# Side-chain replacements in an antibody Fv against an ArsR-type protein

The target is a bacterial HTH arsR-type domain-containing protein: MFNELDPILNSPVRLAVMSILLTVKHAQFNDLLKETQTTQGNLSHQLKKLQEAGYVQIQKTFKNNYPLTIIHISETGKKAFEVYVENIKTYLHLNENNT

The starting Fv, numbered sequentially along each chain, is: VH: EVQLVQSGAEVKKPGSSVKVSCKASGGTFSNLDFSWVRQAPGQGLEWMGGILTKPGATNYAQKFQGRVTITADESTSTAYMELSSLRSEDTAVYYCAREDDIAWGPDSWGQGTLVTVSS VL: NFMLTQPHSVSESPGKTVTISCTRSSGDIVSYVVYWYQQRPGSAPTTVIYRGDERRSGVPDRFSGSIDSSSNSASLTISGLKTEDEADYYCQSYDNSSTDLVFGGGTKLTVL

Predicted starting complex, target first:
């Protein structure tokens, strides 16, 4: 039986963002842009979707008076990613009975 | 959407100060960040500084450091820009703008406030 | 710090296509979000393109933004030019090693 994959996380860019943030806890916008290799507009759009789902928090701040944007993973986002990982296991092991 | 309404035109003498207000409506004020941008007659747009309303952090353009003060008042949903030690070169239209919530740039603009500095 | 260089003016006939360039002097333009503003005479600026290529709500789809990493530039393209497009256009960006948000010098678009 194939469990539903979270539609918010079932996106290449959004999944990549969450995977990065699970490891580092927070990242700068321009670092995520480089790592995901997507456009400025697309990354911004995907981050808004993650924020609306409550999976990330977006923080504008100054570091040494320089503007920067930091994206933080939330506890809700961490839990959602863990559920996604459990559910995708069903898709990777087609003959297992995971009912 | 967020609407920004600025205070009216002002005529000031050299050496005085001006404080321009920017009242926001149509959003949660503590979630709004603001920039101030000016435009001298016949000239381009010039960033002056901004404020992150939560936590109240400010940053000012190098050109205006020491002369500009930007504040926000949640109880009245109003941002302010004060420019001191006015000179004739400060004659300009002053705009407030709501910052993009992700990146760094004006998203919505106020109507502008003309400040004229003359003897 | 960095500069954004725009042509001083461009002109084109109604119905044609125009492209306004915005070249960044240092740092990679792809790494920092670019915005485009339109300012008609006597009016406040309005945001037409934000986040490199995203049109703001209500902006006609004949306006488009693009980024070219090889020339380190952004472009605003307006197809099907109308007389109402006659305005000043500004690009704007930032980086993590400059205190200021930086505007380009502006481009006056004339529709003949």
């Amino acid at each position: 039986m194939f469990n539903e994959l979270d539609p918010i996380l079932n996106s290449p860019v959004r999944l990549a963002v969450m995977s990065i943030l699970l490891t580092v806890k927070h990242a700068q916008f321009n670092d995520l842009l480089k790592e995901t290799q997507t456009t400025q507009g697309n990354l911004s759009h995907q981050l808004k979707k993650l924020q609306e789902a409550g999976y990330v928090q977006i923080q504008k701040t100054f570091k040494n008076n320089y503007p920067l944007t930091i994206i933080h993973i939330s506890e809700t986002g961490k839990k959602a990613f863990e559920v996604y990982v459990e559910n995708i296991k069903t898709y990777l092991h087609l003959n297992e009975n995971n009912t | 959407e967020v609407q920004l309404v600025q205070s009216g035109a002002e005529v000031k003498k050299p050496g005085s100060s001006v404080k321009v207000s920017c009242k926001a409506s149509g959003g949660t004020f503590s979630n709004l960040d603001f920039s101030w941008v000016r435009q001298a007659p016949g000239q381009g747009l010039e960033w002056m500084g901004g404020i992150l309303t939560k936590p109240g952090a400010t940053n000012y353009a190098q050109k205006f450091q020491g002369r500009v003060t930007i504040t926000a008042d949640e109880s009245t949903s109003t941002a302010y820009m004060e420019l001191s030690s006015l000179r004739s070169e400060d004659t300009a239209v002053y705009y407030c703008a709501r910052e993009d919530d992700i990146a760094w740039g004006p998203d919505s603009w106020g109507q502008g406030t003309l400040v004229t500095v003359s003897s | 710090n960095f500069m954004l260089t725009q042509p001083h003016s461009v002109s084109e006939s109604p119905g044609k296509t125009v492209t306004i360039s915005c070249t960044r002097s240092s740092g990679d333009i792809v790494s920092y979000v670019v915005y485009w503003y339109q300012q008609r005479p006597g009016s406040a600026p309005t945001t037409v393109i934000y986040r490199g290529d995203e049109r703001r709500s209500g902006v006609p789809d004949r306006f488009s933004g693009s980024i070219d990493s090889s020339s380190n530039s952004a472009s605003l393209t307006i197809s099907g030019l109308k007389t109402e497009d006659e305005a000043d256009y500004y690009c704007q960006s930032y980086d993590n090693s400059s205190t200021d948000l930086v505007f380009g010098g502006g481009t006056k678009l004339t529709v003949l």

All structures and binding effects described here are computational predictions, not laboratory measurements.

Candidate 1. Heavy-chain T58Y+W104I is predicted to destabilize the complex severely. In the starting design, our first reference, W104 of CDR-H3 lies against target K60, T61, F62, P67 and L68 and hydrogen-bonds to T69, while T58 of CDR-H2 only grazes target F62. The candidate has no reliable pose. Isoleucine probably cannot cover the surface that the broad ring did, although the new tyrosine may share the blame.

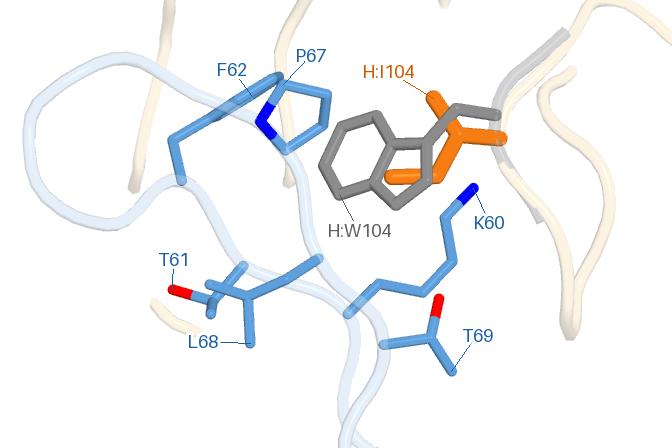
Heavy-chain W104I beside target K60, F62, P67 and T69, with the old side chain gray, the new one orange and target residues blue. Only one of the repeated predictions is pictured each time, with dashes for its possible hydrogen bonds; the description keeps to bonds found in a majority of the models.

Candidate 2. Heavy-chain N59Y + light-chain G52N is predicted to destabilize the complex greatly. N59 of CDR-H2 rests on target F62 and N65 and hydrogen-bonds to the N65 backbone; G52 of CDR-L2 just reaches target Q40. Both replacements add bulk, so crowding is plausible, but the modelled placement is too uncertain to show it.

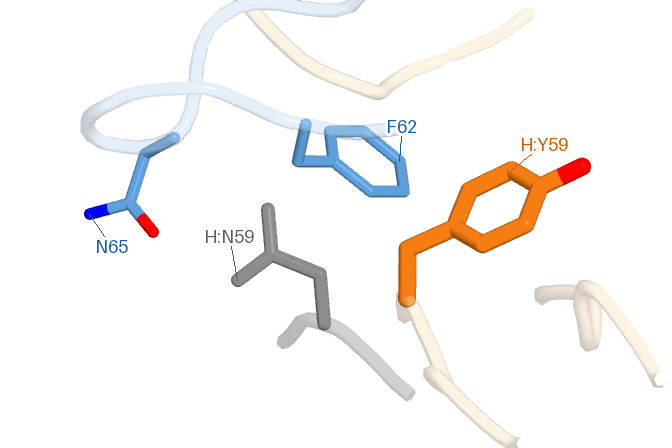
Heavy-chain N59Y with target F62 and N65.

Candidate 3. Strong destabilization is predicted for light-chain D95V+S97L. These CDR-L3 positions merely brush target P67 and Y66, respectively, before and after, so the hydrophobic side chains gain no packing. Their neighbors change: light-chain Y94 leaves target P67, and light-chain N96 trades hydrogen bonds with target N30 and the P67 backbone for one with Q28. The polar originals may help shape the loop.

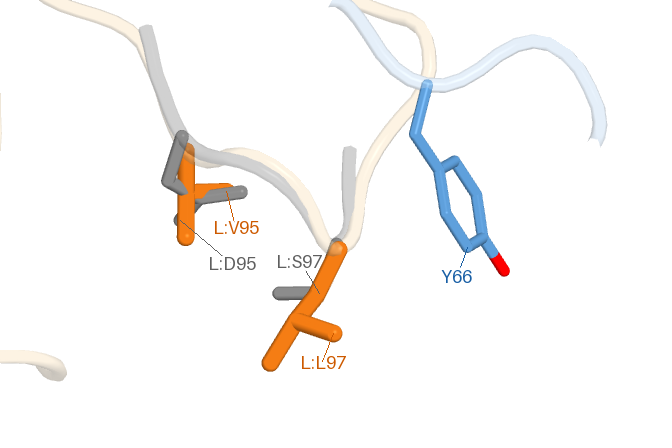
Light-chain D95V+S97L near target Y66.

Candidate 4. Heavy-chain A57G+D101L is predicted to destabilize the complex. D101 of CDR-H3 forms a salt bridge with target K48, which uncharged leucine cannot keep, and the leucine only skims target I58 and K60. In CDR-H2, glycine removes the methyl group that A57 sets against target F62. Either loss could matter.

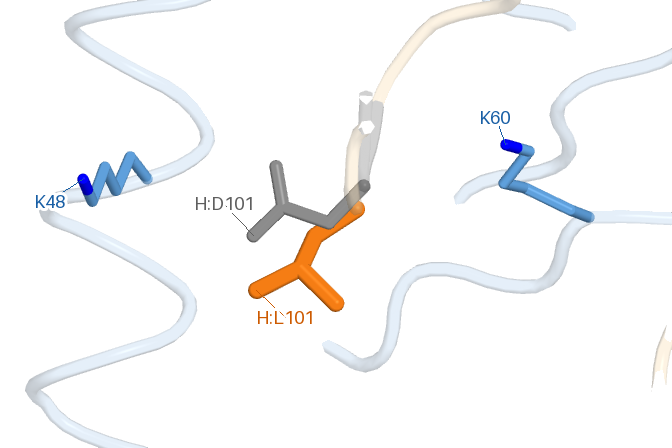
Heavy-chain D101L with target K48 and K60.

Candidate 5. With heavy-chain N59V + light-chain R51T, the complex is predicted to be greatly destabilized, and no dependable pose emerges. Valine lacks the amide that N59 offers the target N65 backbone. R51 of CDR-L2 makes a backbone-to-backbone hydrogen bond with target G41 and leans on target S44, which the shorter, branched threonine may struggle to reach.

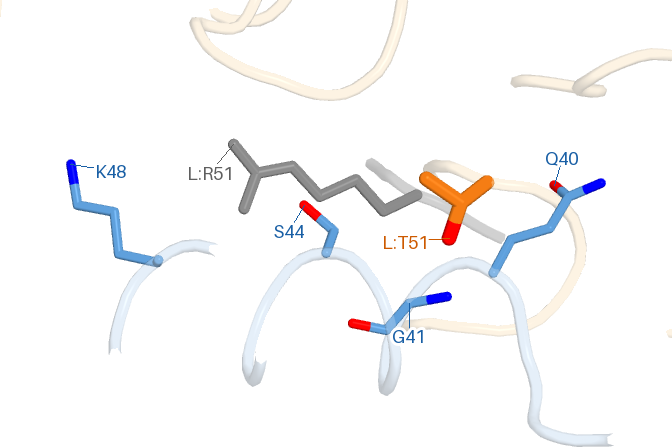
Light-chain R51T beside target Q40, G41, S44 and K48.

Candidate 6. Heavy-chain D100Q+A103N + light-chain N96Y is predicted to destabilize the complex sharply. Both CDR-H3 positions lose their backbone hydrogen bonds to target K60, and N103 instead meets target F29 and S44, suggesting a rearranged loop. Light-chain Y96 packs against target N30, P67 and L68 but loses both of asparagine's hydrogen bonds. Elsewhere, heavy-chain D33 gains a salt bridge to target K60, while heavy-chain D101 loses its bridge to target K48. The new contacts apparently do not repay the lost ones.

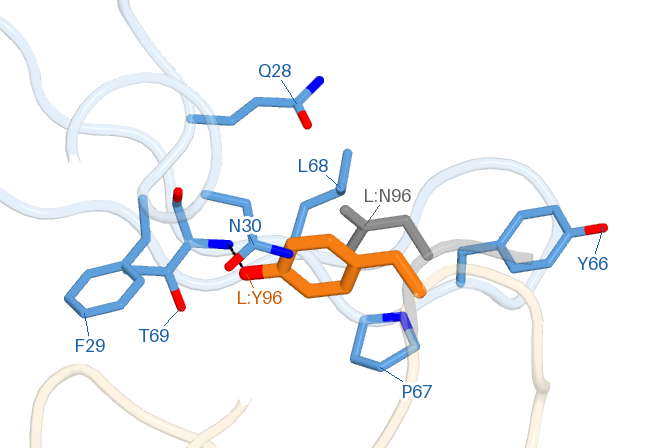
Light-chain N96Y among target N30, P67 and L68.

Candidate 7. A large destabilization is predicted for heavy-chain L52G + light-chain V33Q+S98W. Glycine deletes the CDR-H2 side chain covering target K60, T61 and F62. Glutamine puts a polar group where CDR-L1 meets target F29, and tryptophan adds bulk where CDR-L3 scarcely reaches target Y66 and P67. With three replacements and no trustworthy pose, the cause stays open.

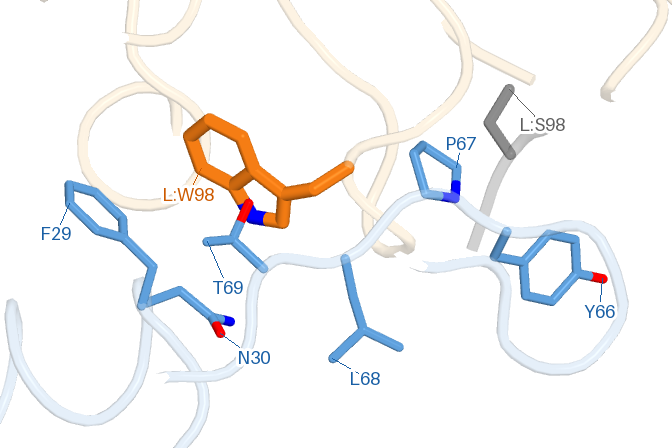
Light-chain S98W, laid onto the reference pose, near target Y66 and P67.

Candidate 8. Heavy-chain A103G + light-chain V30K is predicted to stabilize the complex, and both replacements enter the reference. Each position keeps its backbone hydrogen bond, G103 to target K60 and K30 of CDR-L1 to target Q40. Light-chain G52 gains another backbone bond to that glutamine. Glycine may let CDR-H3 settle, and lysine may suit an exposed site better than valine, but their own contacts do not explain the gain.

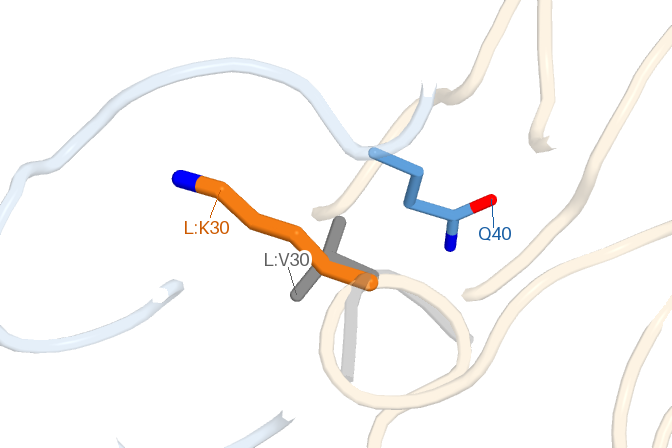
Light-chain V30K beside target Q40.

Candidate 9. Light-chain Y94R+N96I is predicted to destabilize the new reference complex severely. Arginine still lies against target P67, but isoleucine cannot reproduce the hydrogen bond from N96 to that proline's backbone and makes only glancing contacts. The bond from light-chain G52 to target Q40 also disappears, as does heavy-chain W104 packing against target T61. Losing a polar anchor in CDR-L3 may loosen the wider interface.

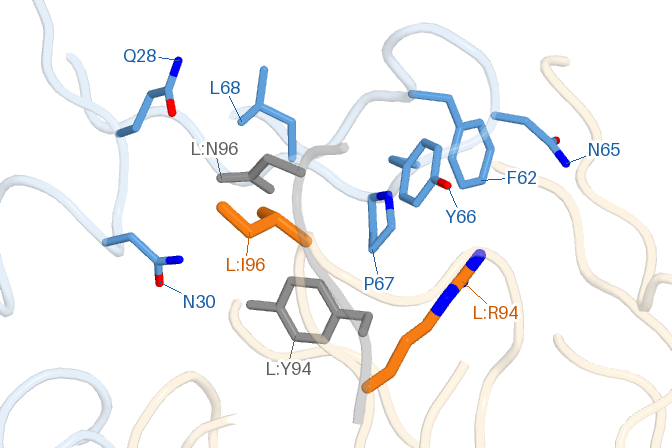
Light-chain Y94R+N96I with target N30, Y66, P67 and L68.

Candidate 10. For heavy-chain N59D + light-chain Y32R, the prediction is strong destabilization, with no reliable pose. Aspartate has asparagine's shape but cannot donate a side-chain hydrogen bond, which the target N65 backbone may require. Y32 of CDR-L1 bonds to target Q40 through its backbone, and arginine could disturb that arrangement, so neither replacement can be singled out.

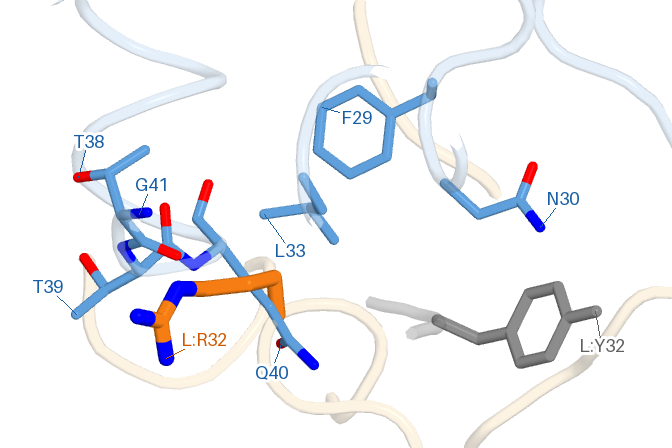
Light-chain Y32R, laid onto the reference pose, near target N30, L33 and Q40.

Candidate 11. Heavy-chain W104F + light-chain S31L is predicted to stabilize the complex, and the pair is carried forward. Phenylalanine keeps the packing against target K60, F62, P67 and L68 while giving up T61 and the T69 hydrogen bond, so the ring seems more important than that bond. In CDR-L1, serine's faint contacts give way to leucine packed against target helix residues L33 and K34. This added nonpolar contact may supply the gain.

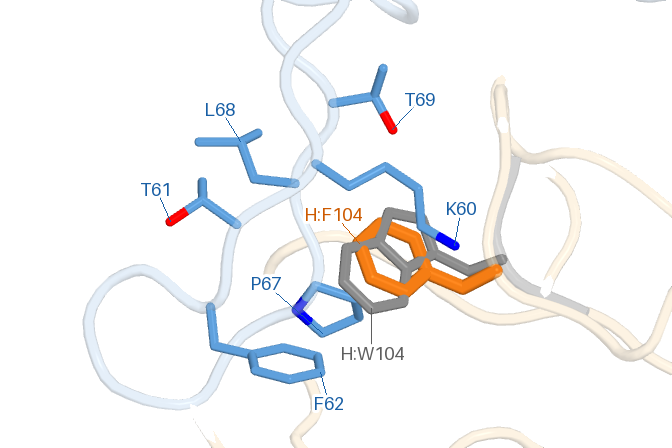
Heavy-chain W104F among target K60, F62, P67, L68 and T69.

Candidate 12. Destabilization is predicted for heavy-chain D100S + light-chain V34I. Both backbone hydrogen bonds survive, from heavy-chain position 100 to target K60 and from light-chain position 34 to target Q40, so the contacts offer no explanation. Removing a negative charge near the lysine, or crowding CDR-L1 with an extra carbon, might be responsible.

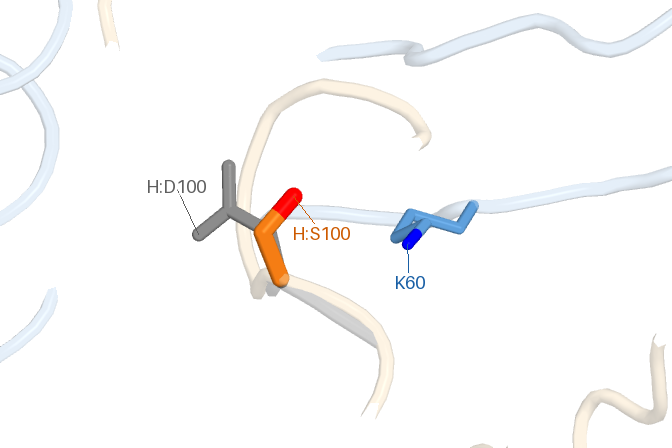
Heavy-chain D100S beside target K60.

Candidate 13. Light-chain L31S+N96S is predicted to destabilize the complex. Restoring serine at position 31 surrenders the packing against target L33 and K34. Serine at 96 preserves the hydrogen bond to the target P67 backbone but no longer rests on target L68. Both side chains shrink, and the result is consistent with their packing being useful.

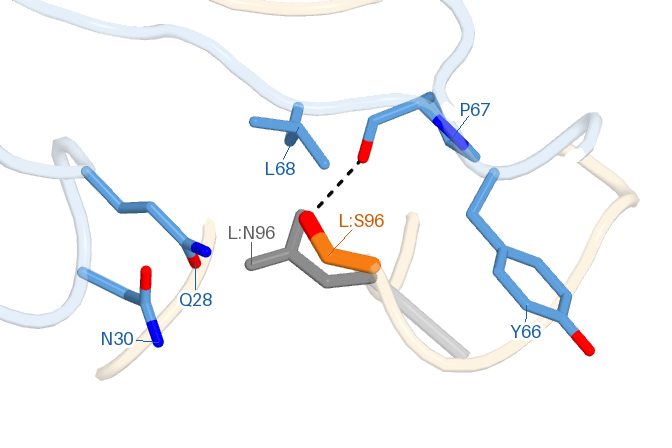
Light-chain N96S with target N30, P67 and L68.

Candidate 14. Combining heavy-chain F104T + light-chain S98L is predicted to destabilize the complex greatly, leaving its geometry uncertain. Small, polar threonine is unlikely to span target K60, F62, P67 and L68 as phenylalanine does. This echoes the isoleucine in candidate 1, although leucine at the edge of the target's N65–P67 loop could also interfere.

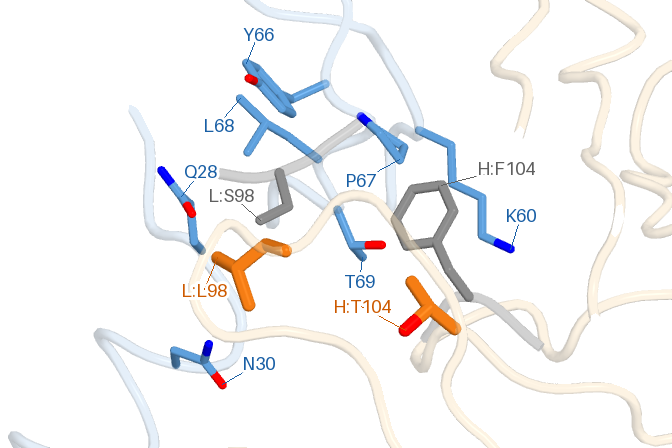
Heavy-chain F104T + light-chain S98L near target K60, Y66, P67 and L68.

Candidate 15. Heavy-chain D100E+I102L is predicted to destabilize the complex strongly. E100 keeps the backbone bond to target K60. Leucine retains isoleucine's contacts with target S44, K48, I58 and T69 but loses F29. Farther away, light-chain N96 loses its hold on target P67 and L68, despite new contacts elsewhere. Charge and hydrophobicity are essentially unchanged, which suggests that side-chain length or branching matters in this part of CDR-H3.

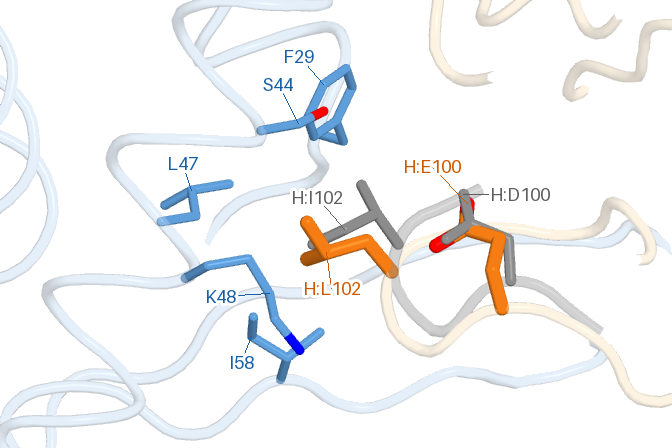
Heavy-chain D100E+I102L with target F29, S44, K48 and I58.

Candidate 16. Heavy-chain A57S + light-chain V33L+E54M is predicted to stabilize the complex and becomes the reference. The longer leucine keeps contact with target F29 and adds Q40. Methionine in CDR-L2 packs against target G41, whereas glutamate had no lasting contact. Heavy-chain position 57 still only grazes target F62, and the salt bridge to target K60 passes from heavy-chain E99 to heavy-chain D33. The added light-chain packing is a plausible cause, though no replacement is tested alone.

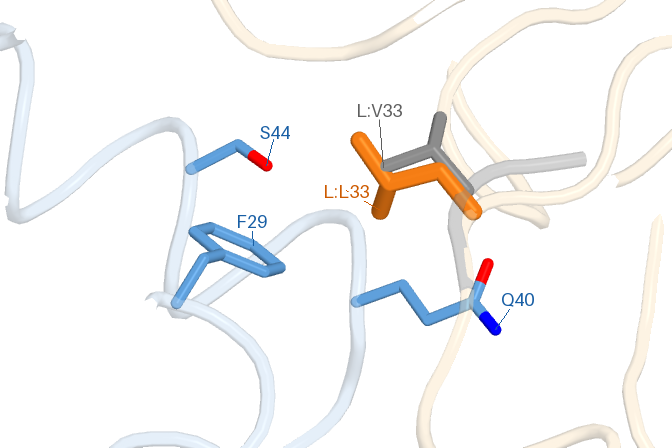
Light-chain V33L beside target F29, Q40 and S44.

Candidate 16 is the best design overall, and its complex is predicted to be far more stable than the starting one. It carries heavy-chain A57S+A103G+W104F and light-chain V30K+S31L+V33L+E54M: VH: EVQLVQSGAEVKKPGSSVKVSCKASGGTFSNLDFSWVRQAPGQGLEWMGGILTKPGSTNYAQKFQGRVTITADESTSTAYMELSSLRSEDTAVYYCAREDDIGFGPDSWGQGTLVTVSS VL: NFMLTQPHSVSESPGKTVTISCTRSSGDIKLYLVYWYQQRPGSAPTTVIYRGDMRRSGVPDRFSGSIDSSSNSASLTISGLKTEDEADYYCQSYDNSSTDLVFGGGTKLTVL

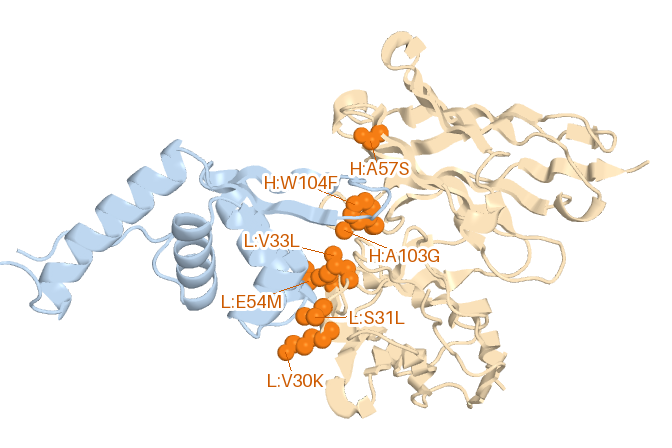
The final complex, with the target pale blue, the binder pale orange and side chains that differ from the start as orange spheres.

What this target wants must be inferred from replacements made in groups. On the heavy chain, the predictions favor an aromatic ring at 104 against target K60, F62, P67 and L68, isoleucine at 102 reaching target F29, leucine at 52 over target K60–F62, and asparagine at 59 for the target N65 backbone. They also favor aspartate at heavy-chain 100 and a very small residue at 103, whose backbones hold target K60, along with acidic partners for target K48 and K60.

On the light chain, the predictions favor keeping the backbone hydrogen bonds around target Q40 and flanking them with nonpolar side chains: leucine at 31 and 33, and methionine at 54. Asparagine at light-chain 96 usefully combines a hydrogen bond to the target P67 backbone with packing against L68. The predictions argue against losing the ring at heavy-chain 104, making the polar stretch at light-chain 95–98 hydrophobic, and assuming that a conservative replacement in CDR-H3 is harmless.